# Mutating an antibody Fv against a Brevundimonas HTH luxR-type domain-containing protein

Target sequence: MRQTPPFPLPARALTHRQRQCLTLAAEGLTSARIGTALGLSPRTVDEHLADACNLLGVRTRIQAVARLTAALSDSPTPVSTPP

Starting Fv, with each chain numbered sequentially: VH: EVQLLESGGGLVQPGGSLRLSCAVSGITVSNYQMNWVRQAPGKGLEWIGIIYGNGRTDYATWAKGRFTISRDNSKNTVYLQMNSLRAEDTAVYYCARDNKGGYNGAAPGLWGQGTLVTVSS VL: DIQMTQSPSSVSASVGDRVTITCQSSPSVGEVVVSWYQQKPGKAPKLLIYEASKLQSGVPSRFSGSGSGTDFTLTISSLQPEDFATYYCGGLPSNNSPFTFGGGTKVEIK

A model of the two together, with the target as the first chain:
Amino acid sequence: MRQTPPFPLPARALTHRQRQCLTLAAEGLTSARIGTALGLSPRTVDEHLADACNLLGVRTRIQAVARLTAALSDSPTPVSTPP
Amino acid sequence: EVQLLESGGGLVQPGGSLRLSCAVSGITVSNYQMNWVRQAPGKGLEWIGIIYGNGRTDYATWAKGRFTISRDNSKNTVYLQMNSLRAEDTAVYYCARDNKGGYNGAAPGLWGQGTLVTVSS
Amino acid sequence: DIQMTQSPSSVSASVGDRVTITCQSSPSVGEVVVSWYQQKPGKAPKLLIYEASKLQSGVPSRFSGSGSGTDFTLTISSLQPEDFATYYCGGLPSNNSPFTFGGGTKVEIK
């Protein structure tokens, strides 16, 4: 069975790579360490995080993490899945 | 090749309004954070505000209420609406695209050549 | 909004000189992401340095940035004729405060 992404509506706007990068950034990893974990250059990680910031409407990775965390705190009831 | 072209500047009387355009080619504008920055003659740079890909905007405190940033994705164009203009708003107005490479945040990276707004009686 | 205090306001220098420009953020509200810009008369600014120390593509390696916390420095290791310009720092606070430019430093021929 296909699962929805683990993150709420703002995270659904992100690509899989953007979500991976932002999740690791939320754990405190630098772009270099994120790159090592995902097999990406630090520059590519920075681009994914910048794209995530753009889609979340913030200027910094710390603010993007804050938006992600706030969206998780507001985790909505699953939409369009009535009994 | 990416190009940013500001237009819509000119002479306007105090209390008037003006809408500037930043026409973007070579990229999809909503994929970038787009900034407006101004510079009065002989003075320094002054950040006005930003529009994000999701349509949110943020402004310098002095600009809130008088200046509004918007975007038309079908025209690949960002706008700056300026109201209640004063002589101190006389400046060259630039749009600038974020550099997209920042570890902790992007900076205005690629700039247009600017459009002059003169507020004078 | 934060303030970026840039000094000196001008410097008179010769080709080959080492030039240092400083920028200080205030109030201290946590990390500030600093960028540096060069502007020649009648031209748009050009990004030189982002994230305090990272060189923008196409910028000569004689430009370098350093600093952390509230104090940041742009250095031109050996001034060239094309480097006579006005330089600005820009600060992006990690909180939700607006981006702010410093007041500028004009680098002139001695």
């Amino acid at each position: 069975m296909r699962q929805t992404p683990p993150f709420p509506l703002p995270a659904r706007a992100l690509t899989h790579r953007q979500r991976q990068c932002l999740t690791l950034a939320a754990e405190g990893l630098t772009s270099a360490r994120i790159g090592t974990a995902l097999g990406l250059s630090p520059r590519t990680v920075d681009e994914h995080l910048a794209d995530a910031c753009n889609l979340l409407g913030v200027r910094t990775r710390i603010q993007a993490v804050a938006r992600l965390t706030a969206a998780l705190s507001d985790s909505p009831t699953p939409v369009s899945t009535p009994p | 090749e990416v190009q940013l072209l500001e237009s819509g500047g000119g002479l306007v009387q105090p209390g008037g309004s003006l809408r500037l355009s930043c026409a973007v080619s070579g990229i999809t504008v909503s994929n970038y954070q787009m900034n407006w920055v101004r510079q009065a003659p002989g003075k320094g740079l002054e950040w006005i505000g930003i529009i994000y890909g999701n349509g949110r905007t943020d402004y310098a405190t002095w600009a809130k209420g008088r200046f509004t940033i918007s975007r038309d994705n079908s025209k690949n164009t960002v706008y700056l609406q300026m109201n209640s203009l004063r002589a101190e708003d006389t400046a060259v107005y630039y749009c600038a695209r974020d550099n997209k490479g920042g570890y902790n945040g992007a900076a205005p990276g690629l700039w247009g050549q600017g459009t002059l707004v003169t507020v004078s009686s | 909004d934060i303030q970026m205090t840039q000094s000196p306001s001008s410097v008179s220098a010769s080709v080959g000189d080492r030039v240092t420009i400083t920028c200080q953020s205030s109030p201290s509200v946590g990390e500030v992401v600093v960028s540096w810009y060069q502007q020649k008369p009648g031209k748009a600014p050009k990004l030189l340095i982002y994230e305090a120390s990272k060189l923008q593509s196409g910028v000569p390696s004689r430009f370098s940035g350093s600093g952390s916390g509230t104090d940041f420095t742009l250095t031109i290791s050996s001034l060239q004729p094309e480097d006579f310009a006005t330089y600005y720092c820009g600060g992006l606070p990690s909180n939700n405060s607006p981006f702010t430019f410093g007041g500028g430093t004009k680098v002139e021929i001695k």

All structures and binding outcomes here are computational predictions, not measurements.

## Design 1: VH I50->D and VH K100->Y

What follows from an acid in CDR-H2 and an aromatic ring in CDR-H3?

Prediction: Computed binding goes down. Originally, VH I50 rests against target R59, while VH K100 touches target A50 and forms a salt bridge with target D51. The mutant cannot be placed reliably, but losing that packing or charge pairing could explain the decline.

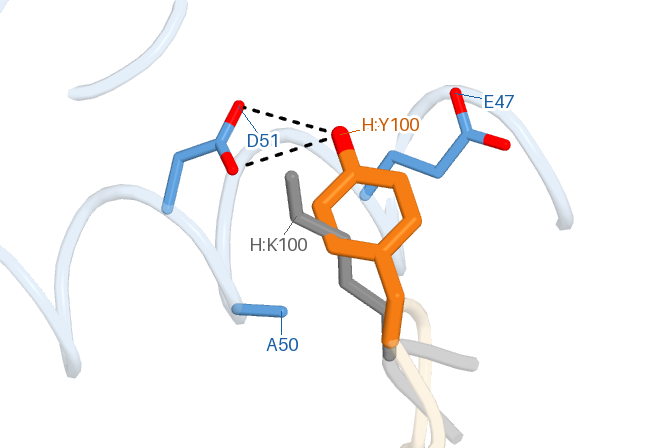
VH K100->Y, with the old side chain gray, the new one orange, and target E47, A50 and D51 blue. The close-ups each come from a single predicted structure, whose polar contacts are dashed; some don't hold up in repeat predictions, and the text doesn't count them.

## Design 2: VH N54->D and VH Y103->F

How do mutations that nearly preserve side-chain shape fare?

Prediction: The predicted loss is large. VH N54 originally lies against target L55, and VH Y103 against target T30 and R61. With no dependable model of the mutant complex, a charge beside leucine and the missing hydroxyl both remain possible causes.

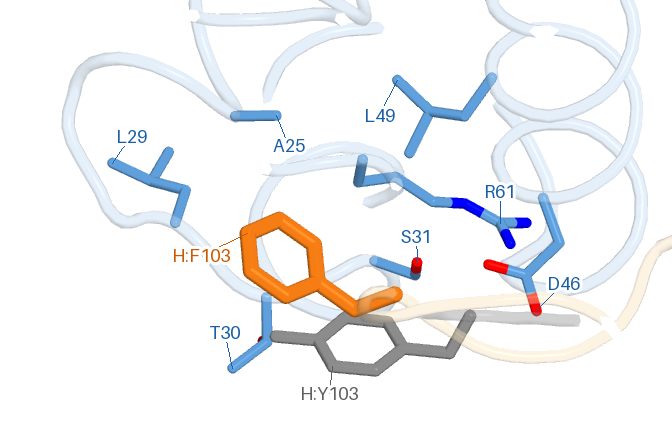
VH Y103->F near target T30, S31 and R61.

## Design 3: VH Y52->E

What happens when a CDR-H2 ring becomes an acid?

Prediction: Computed binding drops sharply. VH Y52 covers target G57, V58 and R59 and hydrogen-bonds to that arginine. Glutamate could pair with arginine, but probably cannot replace the ring's broad surface. Its placement is uncertain.

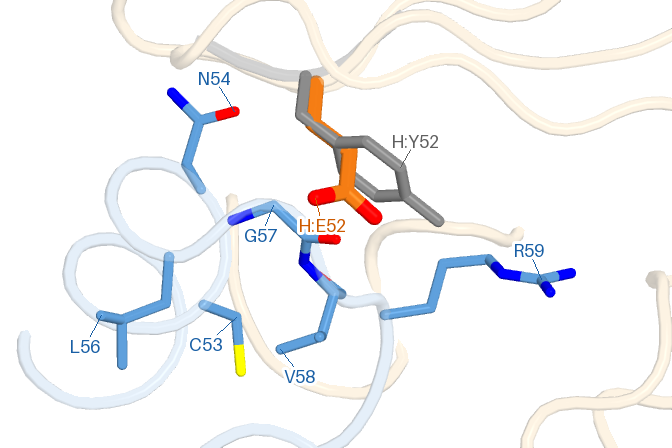
VH Y52->E overlaid on the earlier pose, with target G57, V58 and R59.

## Design 4: VL N96->G

What does removing a CDR-L3 side chain do?

Prediction: Predicted binding is improved, making this the current lead. VL N96 only grazes target R59 and Q63, and glycine just brushes the latter. Target R59 exchanges its bonds to VH Y52 and VH D58 for a hydrogen bond with VH N35, a salt bridge with VH D98 and packing with VL F99. The VL S94 backbone releases target Q63. Glycine's flexibility may permit this rearrangement.

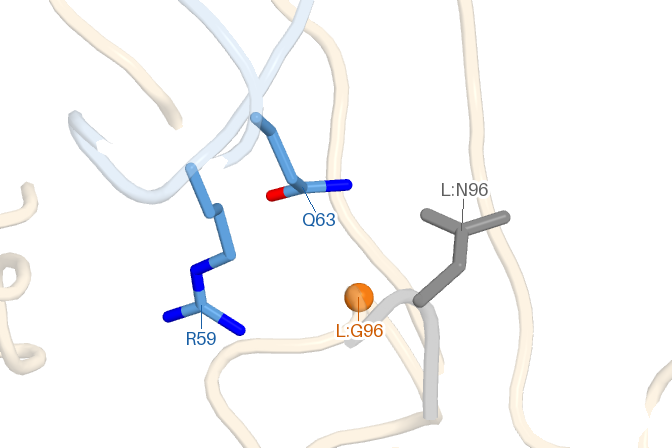
VL N96->G beside target R59 and Q63.

## Design 5: VH N54->H

How does histidine compare with asparagine in CDR-H2?

Prediction: Predicted binding is reduced. Packing against target L55 gives way to glancing contacts with target P10 and N54 through G57, suggesting the ring fits less snugly. Elsewhere, hydrogen bonds form to target R59 and R61, while the bond to target T60 disappears.

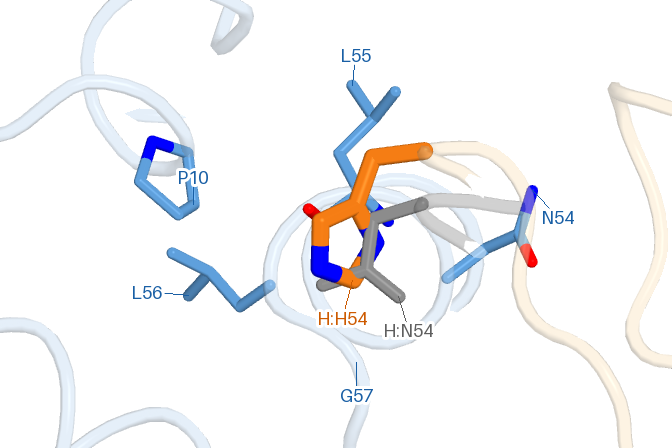
VH N54->H near target P10, N54 and L55.

## Design 6: VH N104->D and VL P93->D

What comes of adding acids to CDR-H3 and CDR-L3?

Prediction: Computed binding goes up, and both mutations join the current lead. Before and after, both positions merely skim target T60, with VH 104 also near target R61. Negative charge may suit this arginine-rich stretch, though direct contacts do not explain the gain. Among other shifts, VL K54 regains its salt bridge to target D46, and target R59 bonds to VH Y52 instead of VH N35 and VH D98.

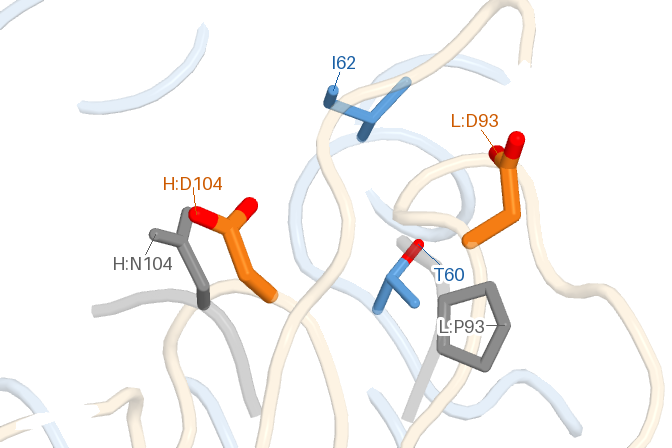
VH N104->D and VL P93->D with target T60 and I62.

## Design 7: VH Y52->R and VH G105->R

What is the effect of arginines in CDR-H2 and CDR-H3?

Prediction: Predicted binding is greatly reduced. VH R52 still contacts target G57 and V58 but loses the tyrosine's hold on target R59. VH R105 loses the backbone hydrogen bond that glycine makes to the same residue. Repulsion between arginines may contribute.

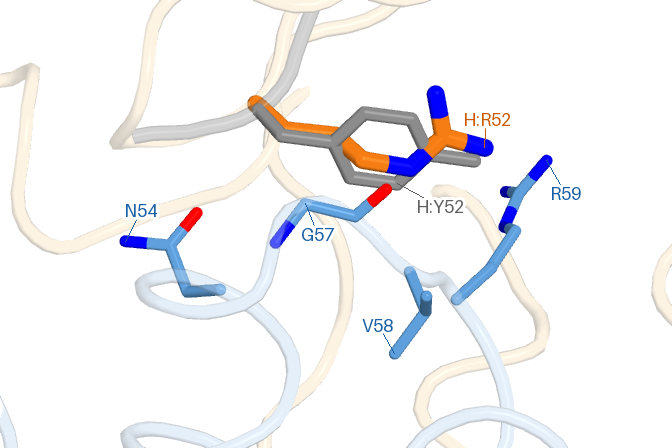
VH Y52->R beside target G57, V58 and R59.

## Design 8: VH N31->Y and VL S97->Q

How do larger polar residues fare in CDR-H1 and CDR-L3?

Prediction: They bring a large predicted loss. VH Y31 keeps the backbone hydrogen bond to target N54, whereas VL Q97 loses the backbone bond to target R59 and finds no lasting partner. This points toward the VL mutation without isolating it.

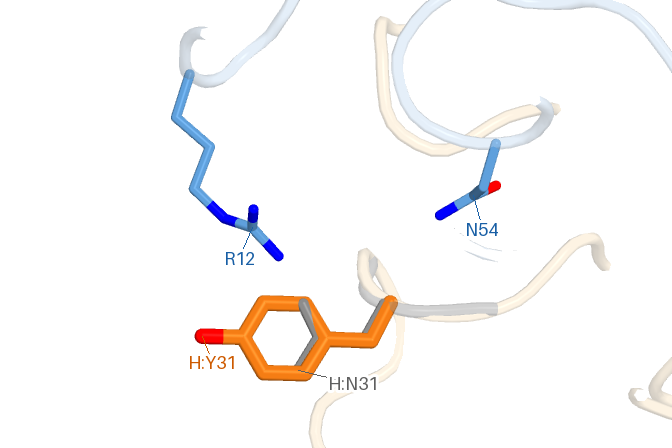
VH N31->Y with target R12 and N54.

## Design 9: VH Q33->D and VL P98->Q

What if CDR-H1 takes an acid and a CDR-L3 proline becomes glutamine?

Prediction: Computed binding falls steeply. In the current lead, VH Q33 meets target N54 and hydrogen-bonds to the target V58 backbone, while VL P98 grazes target R59. The mutant has no reliable placement, leaving the cause unresolved.

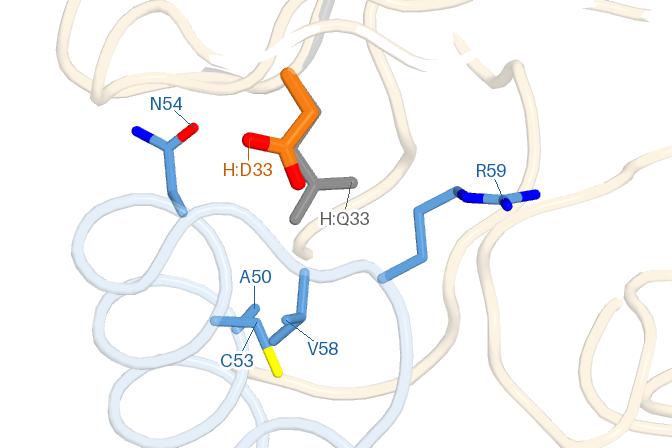
VH Q33->D overlaid on the earlier pose, with target N54, V58 and R59.

## Design 10: VH Q33->P and VH Y103->Q

What do proline in CDR-H1 and glutamine in CDR-H3 do together?

Prediction: The pair gives a predicted gain and enters the current lead. VH P33 stays against target N54 but gives up the bond to target V58. VH Q103 retains packing with target R61, adds a backbone hydrogen bond to it and reaches target S31. Target R59 switches from bonding VH Y52 back to VH N35 and VH D98. These additions seem to outweigh lost bonds to target D46 and Q63.

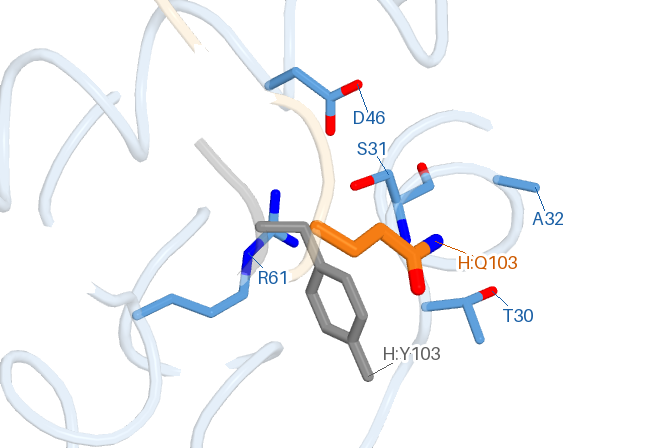
VH Y103->Q near target T30, S31 and R61.

## Design 11: VH P33->F and VH Q103->F

How does phenylalanine fare at those same positions?

Prediction: Computed binding goes far down. VH F33 adds packing with target C53 and R59, while VH F103 trades target S31 for target L49. However, backbone hydrogen bonds to target R61 and R59 disappear, suggesting that the bulky rings displace CDR-H3.

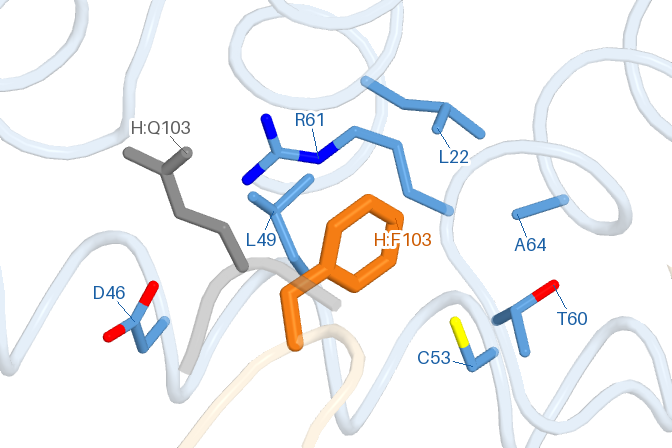
VH Q103->F with target D46, L49 and R61.

## Design 12: VH N35->S

What does shortening this polar CDR-H1 residue change?

Prediction: The result is a predicted loss. Serine appears too short to keep asparagine's hydrogen bond to target R59. That arginine also loses contacts with VH D98, VH A106 and VL F99, and new bonds to VH Y52 and VL S97 apparently do not compensate.

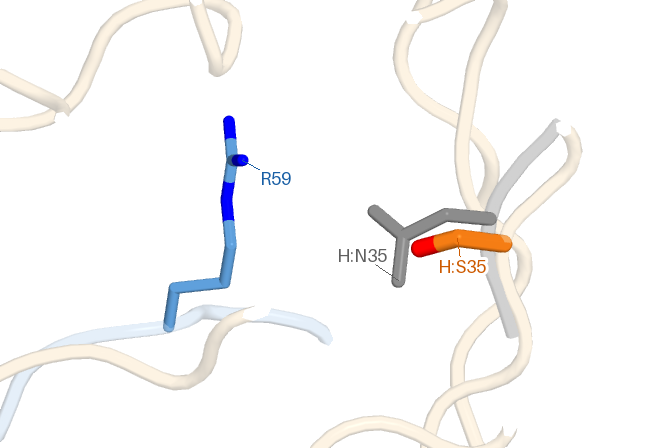
VH N35->S beside target R59.

## Design 13: VH G102->A and VH Q103->M

What happens when CDR-H3 becomes more hydrophobic?

Prediction: Predicted binding is reduced. Both positions lose their backbone hydrogen bonds to target R61, although methionine lies against target D46, L49 and R61. VH K100 also releases target A50 and D51. Either mutation could be reshaping the loop.

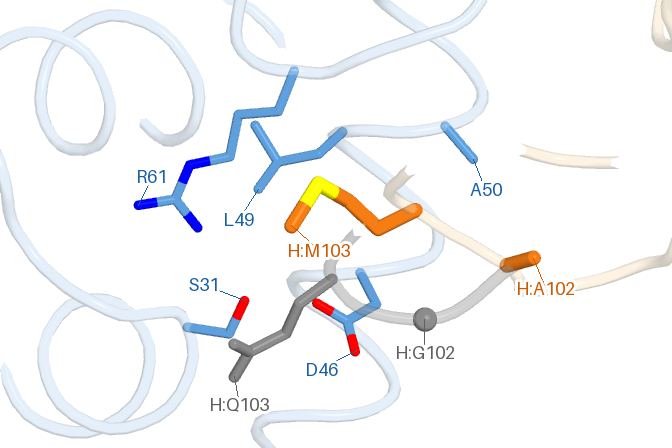
VH G102->A and VH Q103->M, with the old binder overlaid on the new pose near target D46, L49 and R61.

## Design 14: VH P33->N

How does a small amide compare with proline in CDR-H1?

Prediction: Predicted binding is essentially unchanged, and the current lead keeps proline. Asparagine only brushes target N54, V58 and R59. Backbone bonds from VH N31 to target N54 and from VH G102 to target R61 vanish, so the contacts do not explain the tolerance.

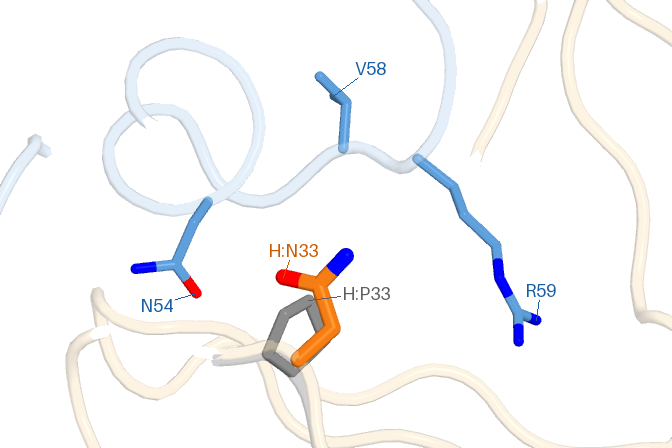
VH P33->N with target N54, V58 and R59.

## Design 15: VH P33->H and VH G101->N

What results from histidine in CDR-H1 and asparagine in CDR-H3?

Prediction: A large predicted loss follows. VH H33 keeps packing with target N54 and bonds to the target V58 backbone, while VH N101 loses glycine's faint contact with target D46. Backbone bonds to target N54 shift from VH N31 and VH G53 to VH N54. Crowding by histidine or lost glycine flexibility could be responsible.

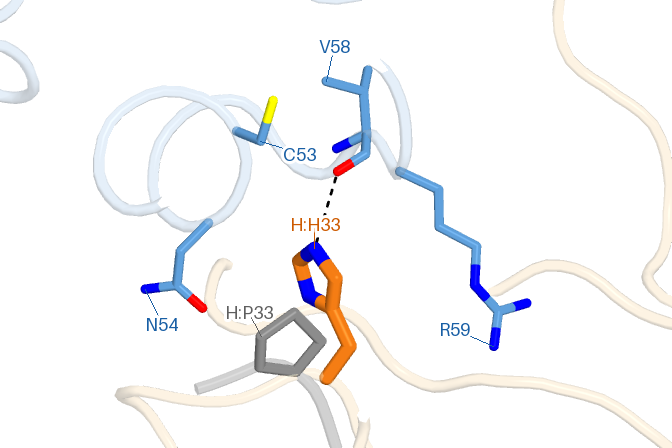
VH P33->H near target C53, N54, V58 and R59.

## What this target wants from a binder

Design 10 is the best overall, carrying VH Q33->P, VH Y103->Q, VH N104->D, VL P93->D and VL N96->G. Its predicted binding is greatly improved over the start, with moderate confidence in the modelled interface.

Final sequence: VH: EVQLLESGGGLVQPGGSLRLSCAVSGITVSNYPMNWVRQAPGKGLEWIGIIYGNGRTDYATWAKGRFTISRDNSKNTVYLQMNSLRAEDTAVYYCARDNKGGQDGAAPGLWGQGTLVTVSS VL: DIQMTQSPSSVSASVGDRVTITCQSSPSVGEVVVSWYQQKPGKAPKLLIYEASKLQSGVPSRFSGSGSGTDFTLTISSLQPEDFATYYCGGLDSNGSPFTFGGGTKVEIK

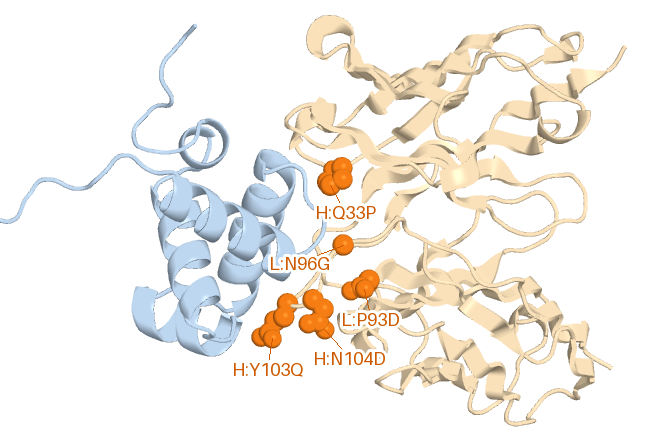
The final complex, with the target pale blue, the binder pale orange and side chains that differ from the start as orange spheres.

The predictions favor surrounding target R59 with an aromatic VH Y52, an amide at VH N35, an acidic VH D98 and hydrophobic VH I50, VL L92 and VL F99. Along the neighboring helix, CDR-H1 and CDR-H2 backbones hold target N54, VH N54 meets target L55, and positive VH K100 pairs with target D51.

They also favor compact proline or asparagine at VH 33 and glycine at VL 96. Paired mutations, which are harder to interpret, support VH G102 and VH Q103 beside target R61, and acids at VH 104 and VL 93.

Single mutations argue against glutamate at VH 52, histidine at VH 54 and serine at VH 35. Less directly, the predictions discourage added arginines near target R59, aromatic rings at VH 33, and phenylalanine or methionine at VH 103.